# Changing an antibody Fv against an ANTAR domain-containing protein

The target was an ANTAR domain-containing protein from Alphaproteobacteria: MHDRLTEARGVLADSTLHLESLVILAARVVVGQTDDARECGDALEVLRLLDRRPLHVIAAAAFPKGGAA

The starting Fv, with heavy (H:) and light (L:) chains each numbered sequentially and target residues left unprefixed: VH: QVQLLESGGKLVKPGGSLRLSCAASGFTFSDYYMIWIRQAPGKGLEWISYINLDGSRKIYADSLMGRFTISRDNAKNSLYLQMNSLRTEDTAVYYCARQEKPKGDPDDLPLGLDHWGQGTLVTVSS VL: DIVMTQSPLSLPVTPGEPASISCRSSQSVLFSGEYNLLEWYLQKPGQSPQLLIYLASNRASGVPDRFSGSGSGTDFTLKISRVEAEDAGVYYCMQYYKHPSTFGGGTKVEIK

Modelled complex:
């Protein structure tokens, strides 16, 4: 069984082997899909360090906006 | 318009040093990862070095044996490659290329190298 | 390193005929079950490489629809439905799934 969360965890575990752009996108998958609060917090810290945008912007991109148009 | 312009390529003797520059314009340089690629005459493309947005992470091809240093100056929109202990096998056209950082949109795509410079020729010969 | 193997090395083509170029990676370049981190470039004689196809199958801006990319995981193909004179040059695939990014050896398309 293969899923996006398992692949993203793999990229993060070997982050020095991947382009920084891929580490960012893997961290977004983890933030958006994990049920583990500690894992989510660790992924948000990766995004804070590598994405270099305000954290509220990063978090909004990782979670649904609530459907307003 | 997006432009990348390499300069500094010239004839150098083996053992010499040379610094290449890549001048960027038409985009926010500090939002892009930068890459050097080279192509020996009549040969294929070889990725040689990568630098992240602020220069805190630099990656080199093992074939360089620690002889090259990538750097960037975001205030000058410039990328550099310091080449030391040059060898005849370093003879090539050197290209800079950019890779976009993910923008944060829900439909962000993990893209590769969307723009390349025109190249600068380095010849290492006695 | 991920090794990228292209075939054929040389491809002479009569104008108006189709062309097909193969690129195979030594390991999967599929990210997140969704994105193949593979691009195709064309280097015309005397020019720098230019992006043709991104994410294995998407045409870059300004690239004619006679170019198409396909494949997934480890096996990729670039097709030109009807080759034109300006399509001459060397075609390269590149993976950017893992450091270092690596290129295929190139396929030289020549117009007969």
């Amino acid at each position: 069984m293969h899923d996006r969360l398992t692949e993203a965890r793999g990229v993060l575990a070997d982050s020095t082997l991947h382009l920084e752009s891929l580490v960012i996108l893997a961290a977004r998958v983890v933030v958006g899909q994990t049920d583990d609060a500690r894992e989510c917090g660790d992924a948000l810290e990766v995004l804070r360090l590598l994405d270099r945008r305000p954290l509220h912007v990063i978090a909004a991109a990782a979670f649904p906006k609530g459907g307003a148009a | 318009q997006v432009q990348l312009l390499e300069s500094g390529g010239k004839l150098v003797k083996p053992g010499g040093s040379l610094r290449l520059s890549c001048a960027a314009s038409g985009f926010t340089f500090s939002d892009y990862y930068m890459i050097w690629i080279r192509q020996a005459p009549g040969k294929g493309l070889e990725w040689i070095s990568y630098i992240n947005l602020d220069g805190s992470r630099k990656i080199y091809a093992d074939s360089l044996m620690g002889r090259f240093t990538i750097s960037r100056d975001n205030a000058k929109n410039s990328l550099y490659l310091q080449m030391n202990s040059l060898r005849t096998e370093d003879t090539a056209v050197y290209y800079c290329a950019r890779q976009e950082k993910p923008k944060g949109d829900p439909d962000d795509l993990p893209l590769g190298l969307d723009h390349w410079g025109q190249g600068t020729l380095v010849t290492v010969s006695s | 390193d991920i090794v990228m193997t292209q075939s054929p090395l040389s491809l002479p083509v009569t104008p108006g005929e189709p062309a097909s170029i193969s690129c195979r990676s030594s390991q999967s370049v599929l990210f997140s079950g969704e994105y193949n981190l593979l691009e195709w470039y064309l280097q015309k004689p005397g020019q720098s490489p230019q992006l043709l196809i991104y994410l294995a199958s998407n045409r870059a801006s300004g690239v004619p629809d006679r170019f198409s990319g396909s494949g997934s995981g480890t096996d990729f193909t670039l097709k030109i439905s009807r080759v034109e004179a300006e399509d001459a040059g060397v075609y390269y695939c590149m993976q950017y799934y893992k450091h270092p990014s690596t290129f295929g050896g190139g396929t030289k398309v020549e117009i007969k």

All structures and effects on binding here were computed, so they are plausible predictions rather than measurements.

## Trial 1: H:L53→I

H:L53→I in CDR-H2 was expected to leave affinity for the target about the same. Leucine had rested against the target's R52, and isoleucine did likewise, suggesting that either branched side chain could cover that arginine. The starting design remained the incumbent.

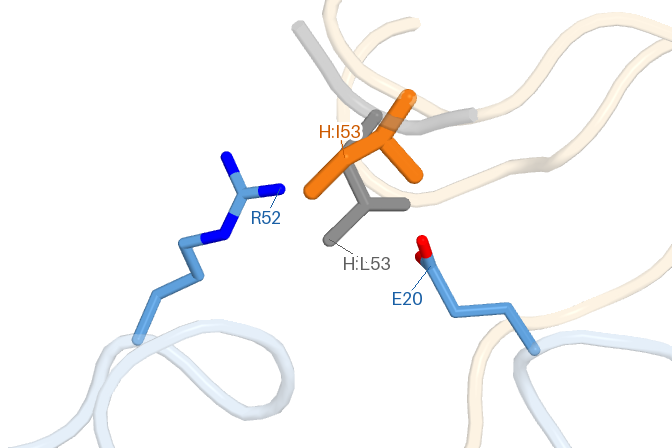
H:L53→I near the target's E20 and R52, with the old side chain gray, the new one orange and target residues blue. Only one of the repeated predictions is pictured each time, with dashes for its possible hydrogen bonds; the text follows the consensus of the predictions, so the two can differ.

## Trial 2: H:G104→D, L:S32→K and L:Y96→R

With H:G104→D, L:S32→K and L:Y96→R, engagement with the target was predicted to be impaired. H:G104 in CDR-H3 had only grazed the target, L:S32 in CDR-L1 had hydrogen-bonded to R4 and E7, and L:Y96 in CDR-L3 had lain against L19. The variant could not be placed reliably, so its contacts were unknown. Positive charges beside R4 and the nonpolar L19 may have been unwelcome, and all three changes were dropped.

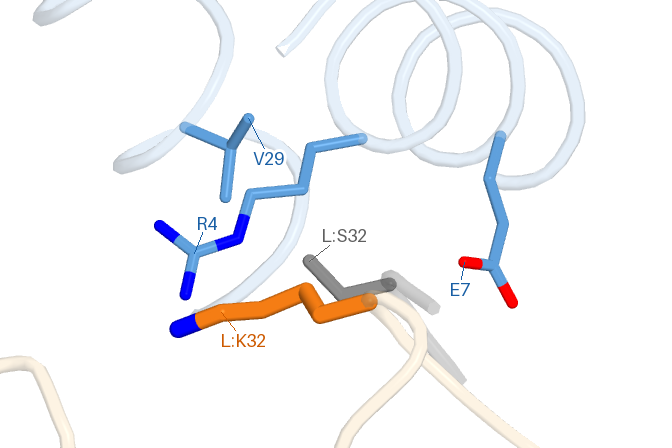
L:S32→K with the target's R4, E7 and V29.

## Trial 3: H:K101→H and L:L37→D

Per the model, H:K101→H with L:L37→D probably impaired recognition severely. H:K101 in CDR-H3 had formed a salt bridge with the target's D51, while L:L37 in CDR-L1 had touched L22. No trustworthy complex emerged. Histidine is shorter than lysine and mostly neutral, and aspartate is costly to bury against leucine, so either could have contributed. Neither was kept.

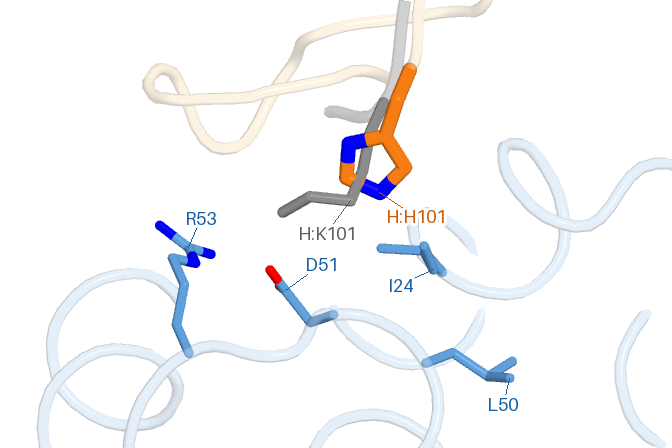
H:K101→H with the target's I24, L50, D51 and R53.

## Trial 4: H:K101→Y

H:K101→Y was roughly affinity-neutral in the modelled complex. The salt bridge to the target's D51 disappeared, but tyrosine lay against D51 and R52 and hydrogen-bonded to the backbone of L50 and R52. These contacts apparently compensated, so a positive charge was not essential here in this design. The incumbent kept its lysine.

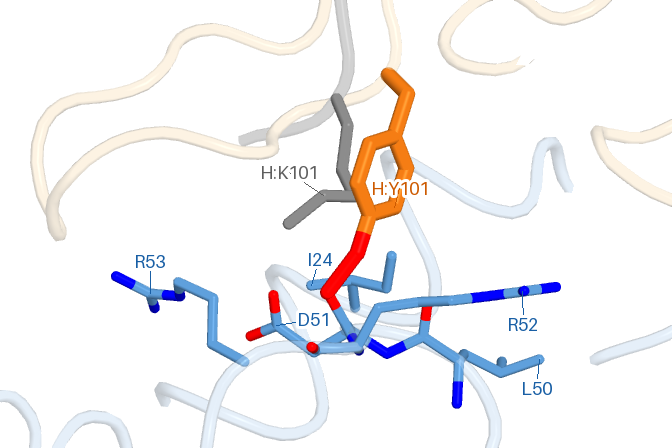
H:K101→Y with the target's I24, L50, D51, R52 and R53.

## Trial 5: H:D31→E and L:S32→T

Once H:D31→E and L:S32→T were made, the predicted interaction was strengthened. Position H:31 in CDR-H1 had no lasting target contact with either side chain. L:T32 retained serine's backbone hydrogen bond to the target's E7 but lost the bond to R4, while H:R57 gained one to the backbone of S15. These contacts did not clearly explain the gain. Both changes entered the incumbent.

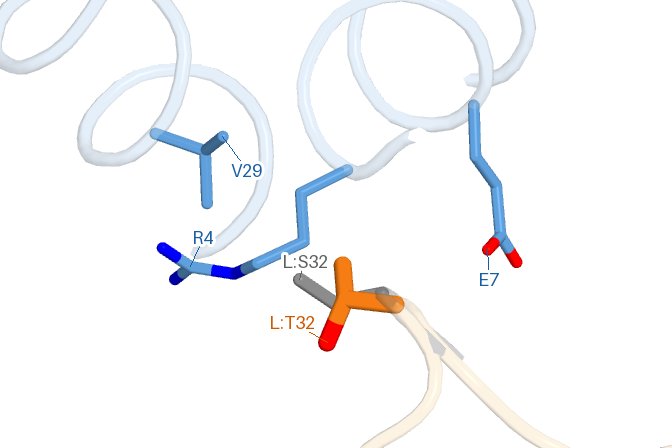
L:S32→T with the target's R4, E7 and V29.

## Trial 6: H:Y33→F

Judged against the incumbent, the H:Y33→F variant had a looser predicted hold on the target. Both rings at this CDR-H1 position sat against the target's E20 and S21. Elsewhere, H:Y50 gained contact with E20 and H:K101 lost its hydrogen bond to the backbone of D51. The hydroxyl may have suited these polar surroundings, although it had no direct bond to the target. Tyrosine stayed.

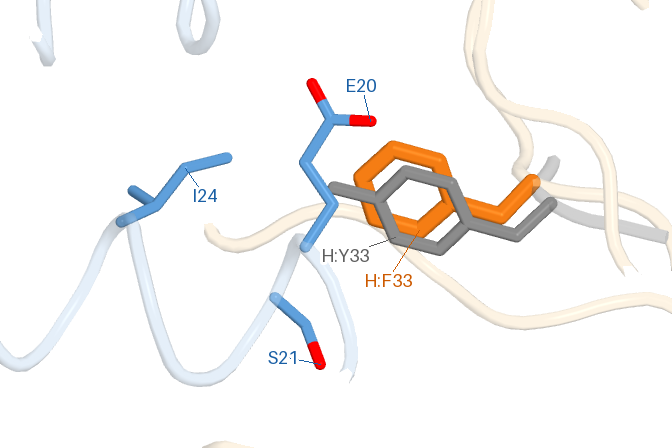
H:Y33→F with the target's E20, S21 and I24.

## Trial 7: H:L111→F

H:L111→F in CDR-H3 was expected to lower affinity. Neither side chain made steady contact with the target, so the interface offered no explanation. The bulkier ring may have disturbed the support for the loop, and leucine was retained.

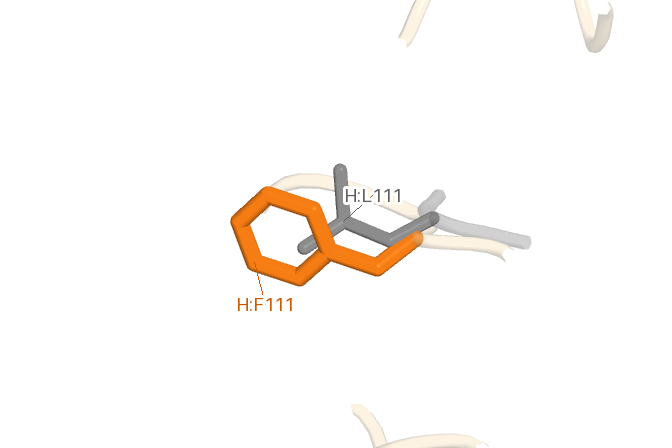
H:L111→F, with no target residue close enough to be drawn.

## Trial 8: L:H99→A

With L:H99→A in CDR-L3, engagement was predicted to be greatly enhanced. Histidine had pressed against the target's L17, H18 and L19. Alanine preserved the backbone-to-backbone hydrogen bond with L17 and the contact with H18, while L:F31 gained contact with E7 and L:Y96 left L19.

The useful feature here was probably the main chain, with the imidazole crowding the target's loop. This variant became the incumbent.

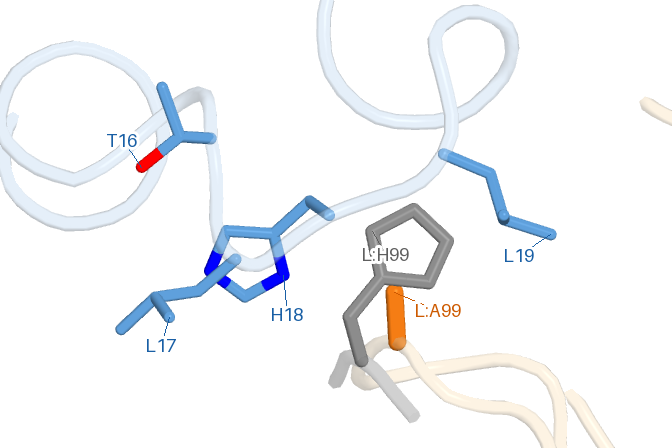
L:H99→A with the target's T16, L17, H18 and L19.

## Trial 9: H:I59→F, H:D105→F and H:L109→D

Per the model, H:I59→F, H:D105→F and H:L109→D together probably enhanced recognition. In CDR-H2, H:I59 had only brushed the target's H18 and L19, whereas phenylalanine covered L17, H18 and L19. In CDR-H3, H:F105 gave up aspartate's salt bridge to R53 but settled against R28, V31, L47, A61 and A62, with a backbone hydrogen bond to R53.

H:L109 had been at the margin of the interface, and its replacement made no lasting contact, though neighboring H:D108 gained a salt bridge to R28. Burying more nonpolar surface was a plausible source of the gain, but no change was tested alone. All three were carried forward.

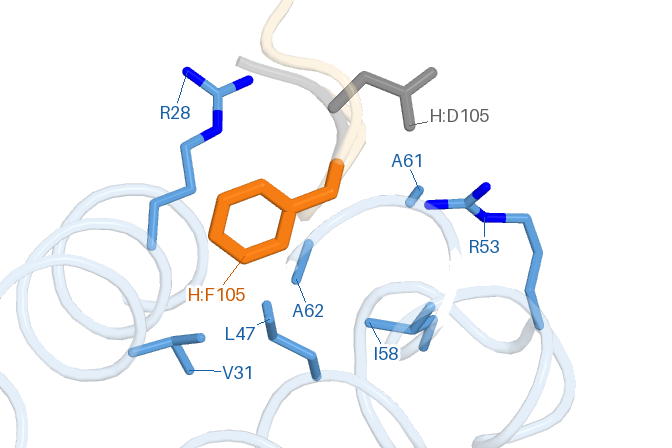
H:D105→F with the target's R28, V31, L47, R53, I58, A61 and A62.

## Trial 10: H:K103→G and H:F105→P

The CDR-H3 pair H:K103→G and H:F105→P was affinity-reducing in the modelled complex. Glycine kept the backbone hydrogen bond to the target's R28 but lost lysine's contact with R53. Proline reached only A61 of the patch that phenylalanine had covered, and H:F59 came away from L17, H18 and L19. Lost packing or an altered loop shape could have been responsible, and the incumbent stood.

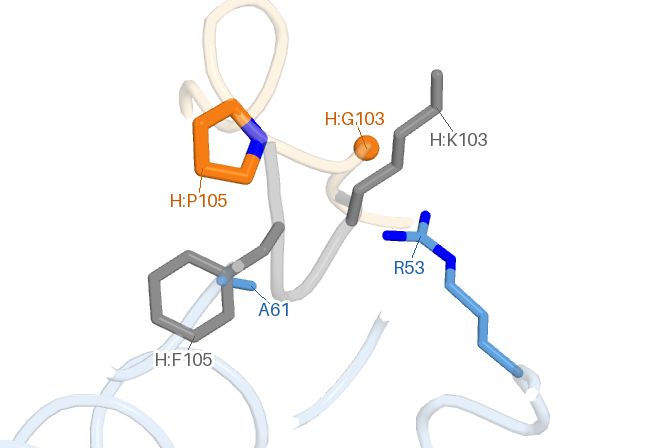
H:K103→G and H:F105→P with the target's R53 and A61, the old binder laid onto the new pose.

## Trial 11: H:Y50→P, H:R57→S and H:K101→E

Once H:Y50→P, H:R57→S and H:K101→E were made, the predicted interaction was severely undermined. In CDR-H2, H:Y50 had touched the target's L19 and bonded to the backbone of E20, while H:R57 had bonded to the backbone of S15 and H18. The variant's position was too uncertain to read contacts from. Proline and serine probably lacked the reach for those bonds, and glutamate would have faced the like-charged D51. None was adopted.

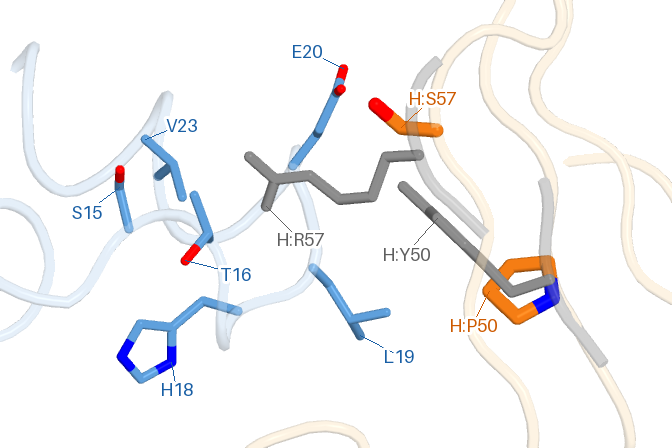
H:Y50→P and H:R57→S with the target's S15, T16, H18, L19, E20 and V23, the variant laid onto the earlier design's pose.

## Trial 12: H:G104→L and L:S101→T

Against the incumbent, the variant with H:G104→L and L:S101→T had a looser computed hold. The backbone of H:G104 had by now been hydrogen-bonding to the target's R28 and D51. Leucine traded those bonds for contact with R53, V57 and A61, and H:K101 lost its salt bridge to D51. Position L:101 in CDR-L3 merely skimmed L19 either way. Glycine's compactness may therefore have mattered more, though it was not isolated. Both changes were discarded.

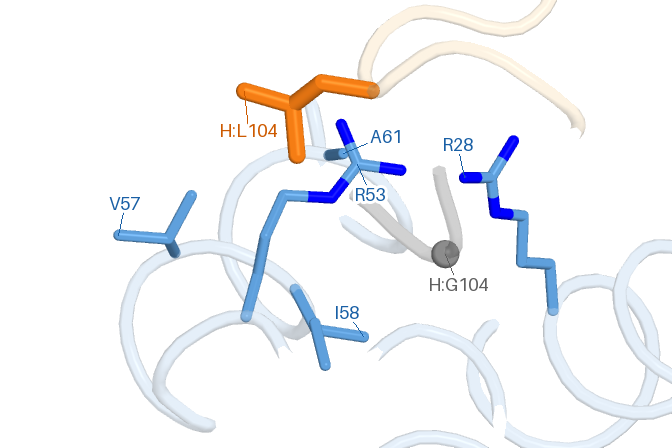
H:G104→L with the target's R28, R53, V57, I58 and A61, the old binder laid onto the new pose.

## Trial 13: H:K101→Y and L:F31→Y

H:K101→Y with L:F31→Y was expected to lower affinity sharply. H:Y101 exchanged the salt bridge to the target's D51 for hydrogen bonds to R28, D51 and the backbone of R52. In CDR-L1, L:Y31 kept phenylalanine's contacts with E7, V11 and L22 but lost L25 and A26. The binder shifted, and H:D54 lost its salt bridge to R52.

Because H:K101→Y had been neutral alone, a hydroxyl on the nonpolar helix face was a reasonable suspect. However, that earlier trial used a different background. The incumbent was unchanged.

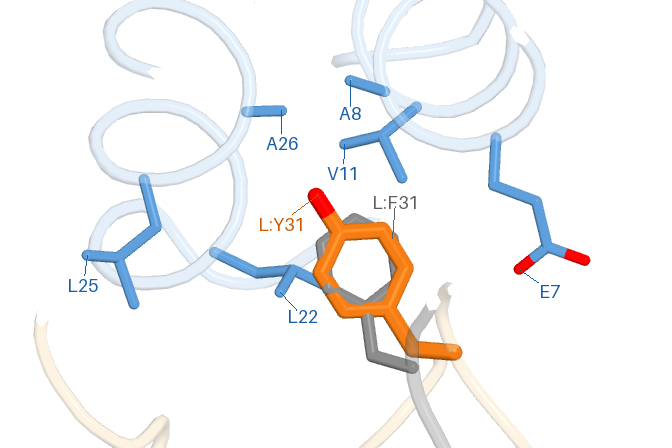
L:F31→Y with the target's E7, A8, V11, L22, L25 and A26.

## Trial 14: H:Y33→R and H:F105→L

With H:Y33→R and H:F105→L, engagement was predicted to be impaired. H:R33 gained a salt bridge to the target's E20 and a bond to the backbone of L50, but left S21. H:L105 only grazed R28 and A60, vacating most of phenylalanine's patch, and the salt bridge from H:D54 to R52 was lost. The new polar contacts apparently did not repay these losses, and neither change was kept.

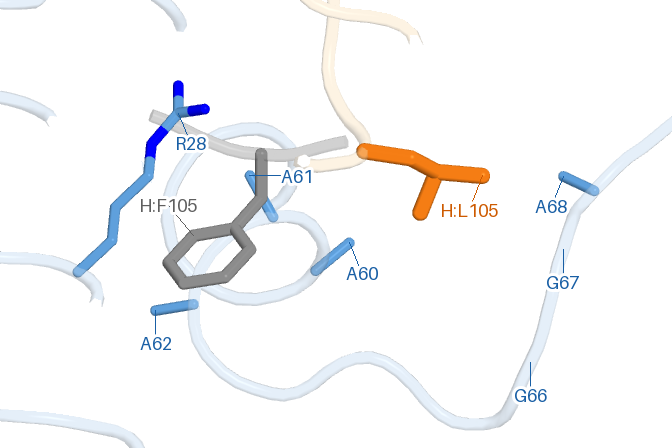
H:F105→L with the target's R28, A60, A61, A62, G66, G67 and A68.

## Trial 15: H:F59→H, L:F31→H and L:E34→W

Per the model, H:F59→H, L:F31→H and L:E34→W together probably impaired recognition greatly. H:H59 preserved phenylalanine's contacts and added a hydrogen bond to the backbone of the target's H18. L:H31 lost E7 and V11. In CDR-L1, L:W34 replaced a salt bridge to R4 with packing against R4, F63, P64, G67 and A68. Making two rings more polar and removing a charge pair may have outweighed the added surface. All three changes were dropped.

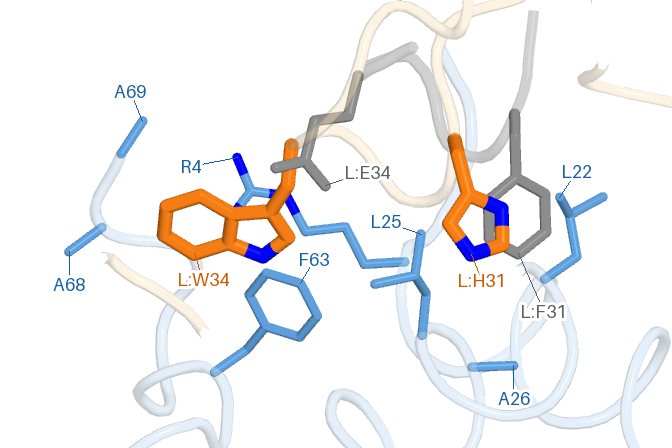
L:F31→H and L:E34→W with the target's R4, L22, L25, A26, F63, A68 and A69.

## The resulting design

The best design came from trial 9 and carried H:D31→E, H:I59→F, H:D105→F, H:L109→D, L:S32→T and L:H99→A. It was predicted to bind far better than the start, with a confidently modelled interface.

Its sequence was: VH: QVQLLESGGKLVKPGGSLRLSCAASGFTFSEYYMIWIRQAPGKGLEWISYINLDGSRKFYADSLMGRFTISRDNAKNSLYLQMNSLRTEDTAVYYCARQEKPKGFPDDDPLGLDHWGQGTLVTVSS VL: DIVMTQSPLSLPVTPGEPASISCRSSQSVLFTGEYNLLEWYLQKPGQSPQLLIYLASNRASGVPDRFSGSGSGTDFTLKISRVEAEDAGVYYCMQYYKAPSTFGGGTKVEIK

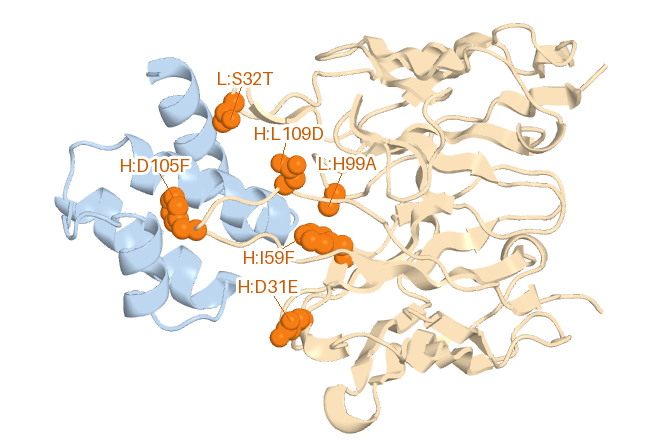
The whole final complex, with the target pale blue, the binder pale orange and side chains that differ from the start as orange spheres.

## What the predictions favored for this target

The predictions favored phenylalanine over three largely nonpolar patches: H:F105 at the target's V31, L47, A61 and A62, L:F31 at V11, L22, L25 and A26, and H:F59 at L17 through L19. Variants with smaller or more polar replacements fared worse, although each carried other changes too.

Close to the target's backbone, small residues were preferred. Alanine at L:99 gave the clearest single gain, and both variants that replaced H:G104 lost ground. Around the target's E20, the favored design retained H:Y33, H:Y50, H:N52 and H:R57. Its salt bridges joined H:D54 to R52, H:K101 to D51, H:D108 to R28 and L:E34 to R4, though tyrosine could stand in for H:K101 in the starting design.

The predictions argued against removing the hydroxyl of H:Y33 or placing phenylalanine at H:111, and more tentatively against like charges facing D51 or R4. An added salt bridge or hydrogen bond was not enough when packing and existing bonds were lost along with it.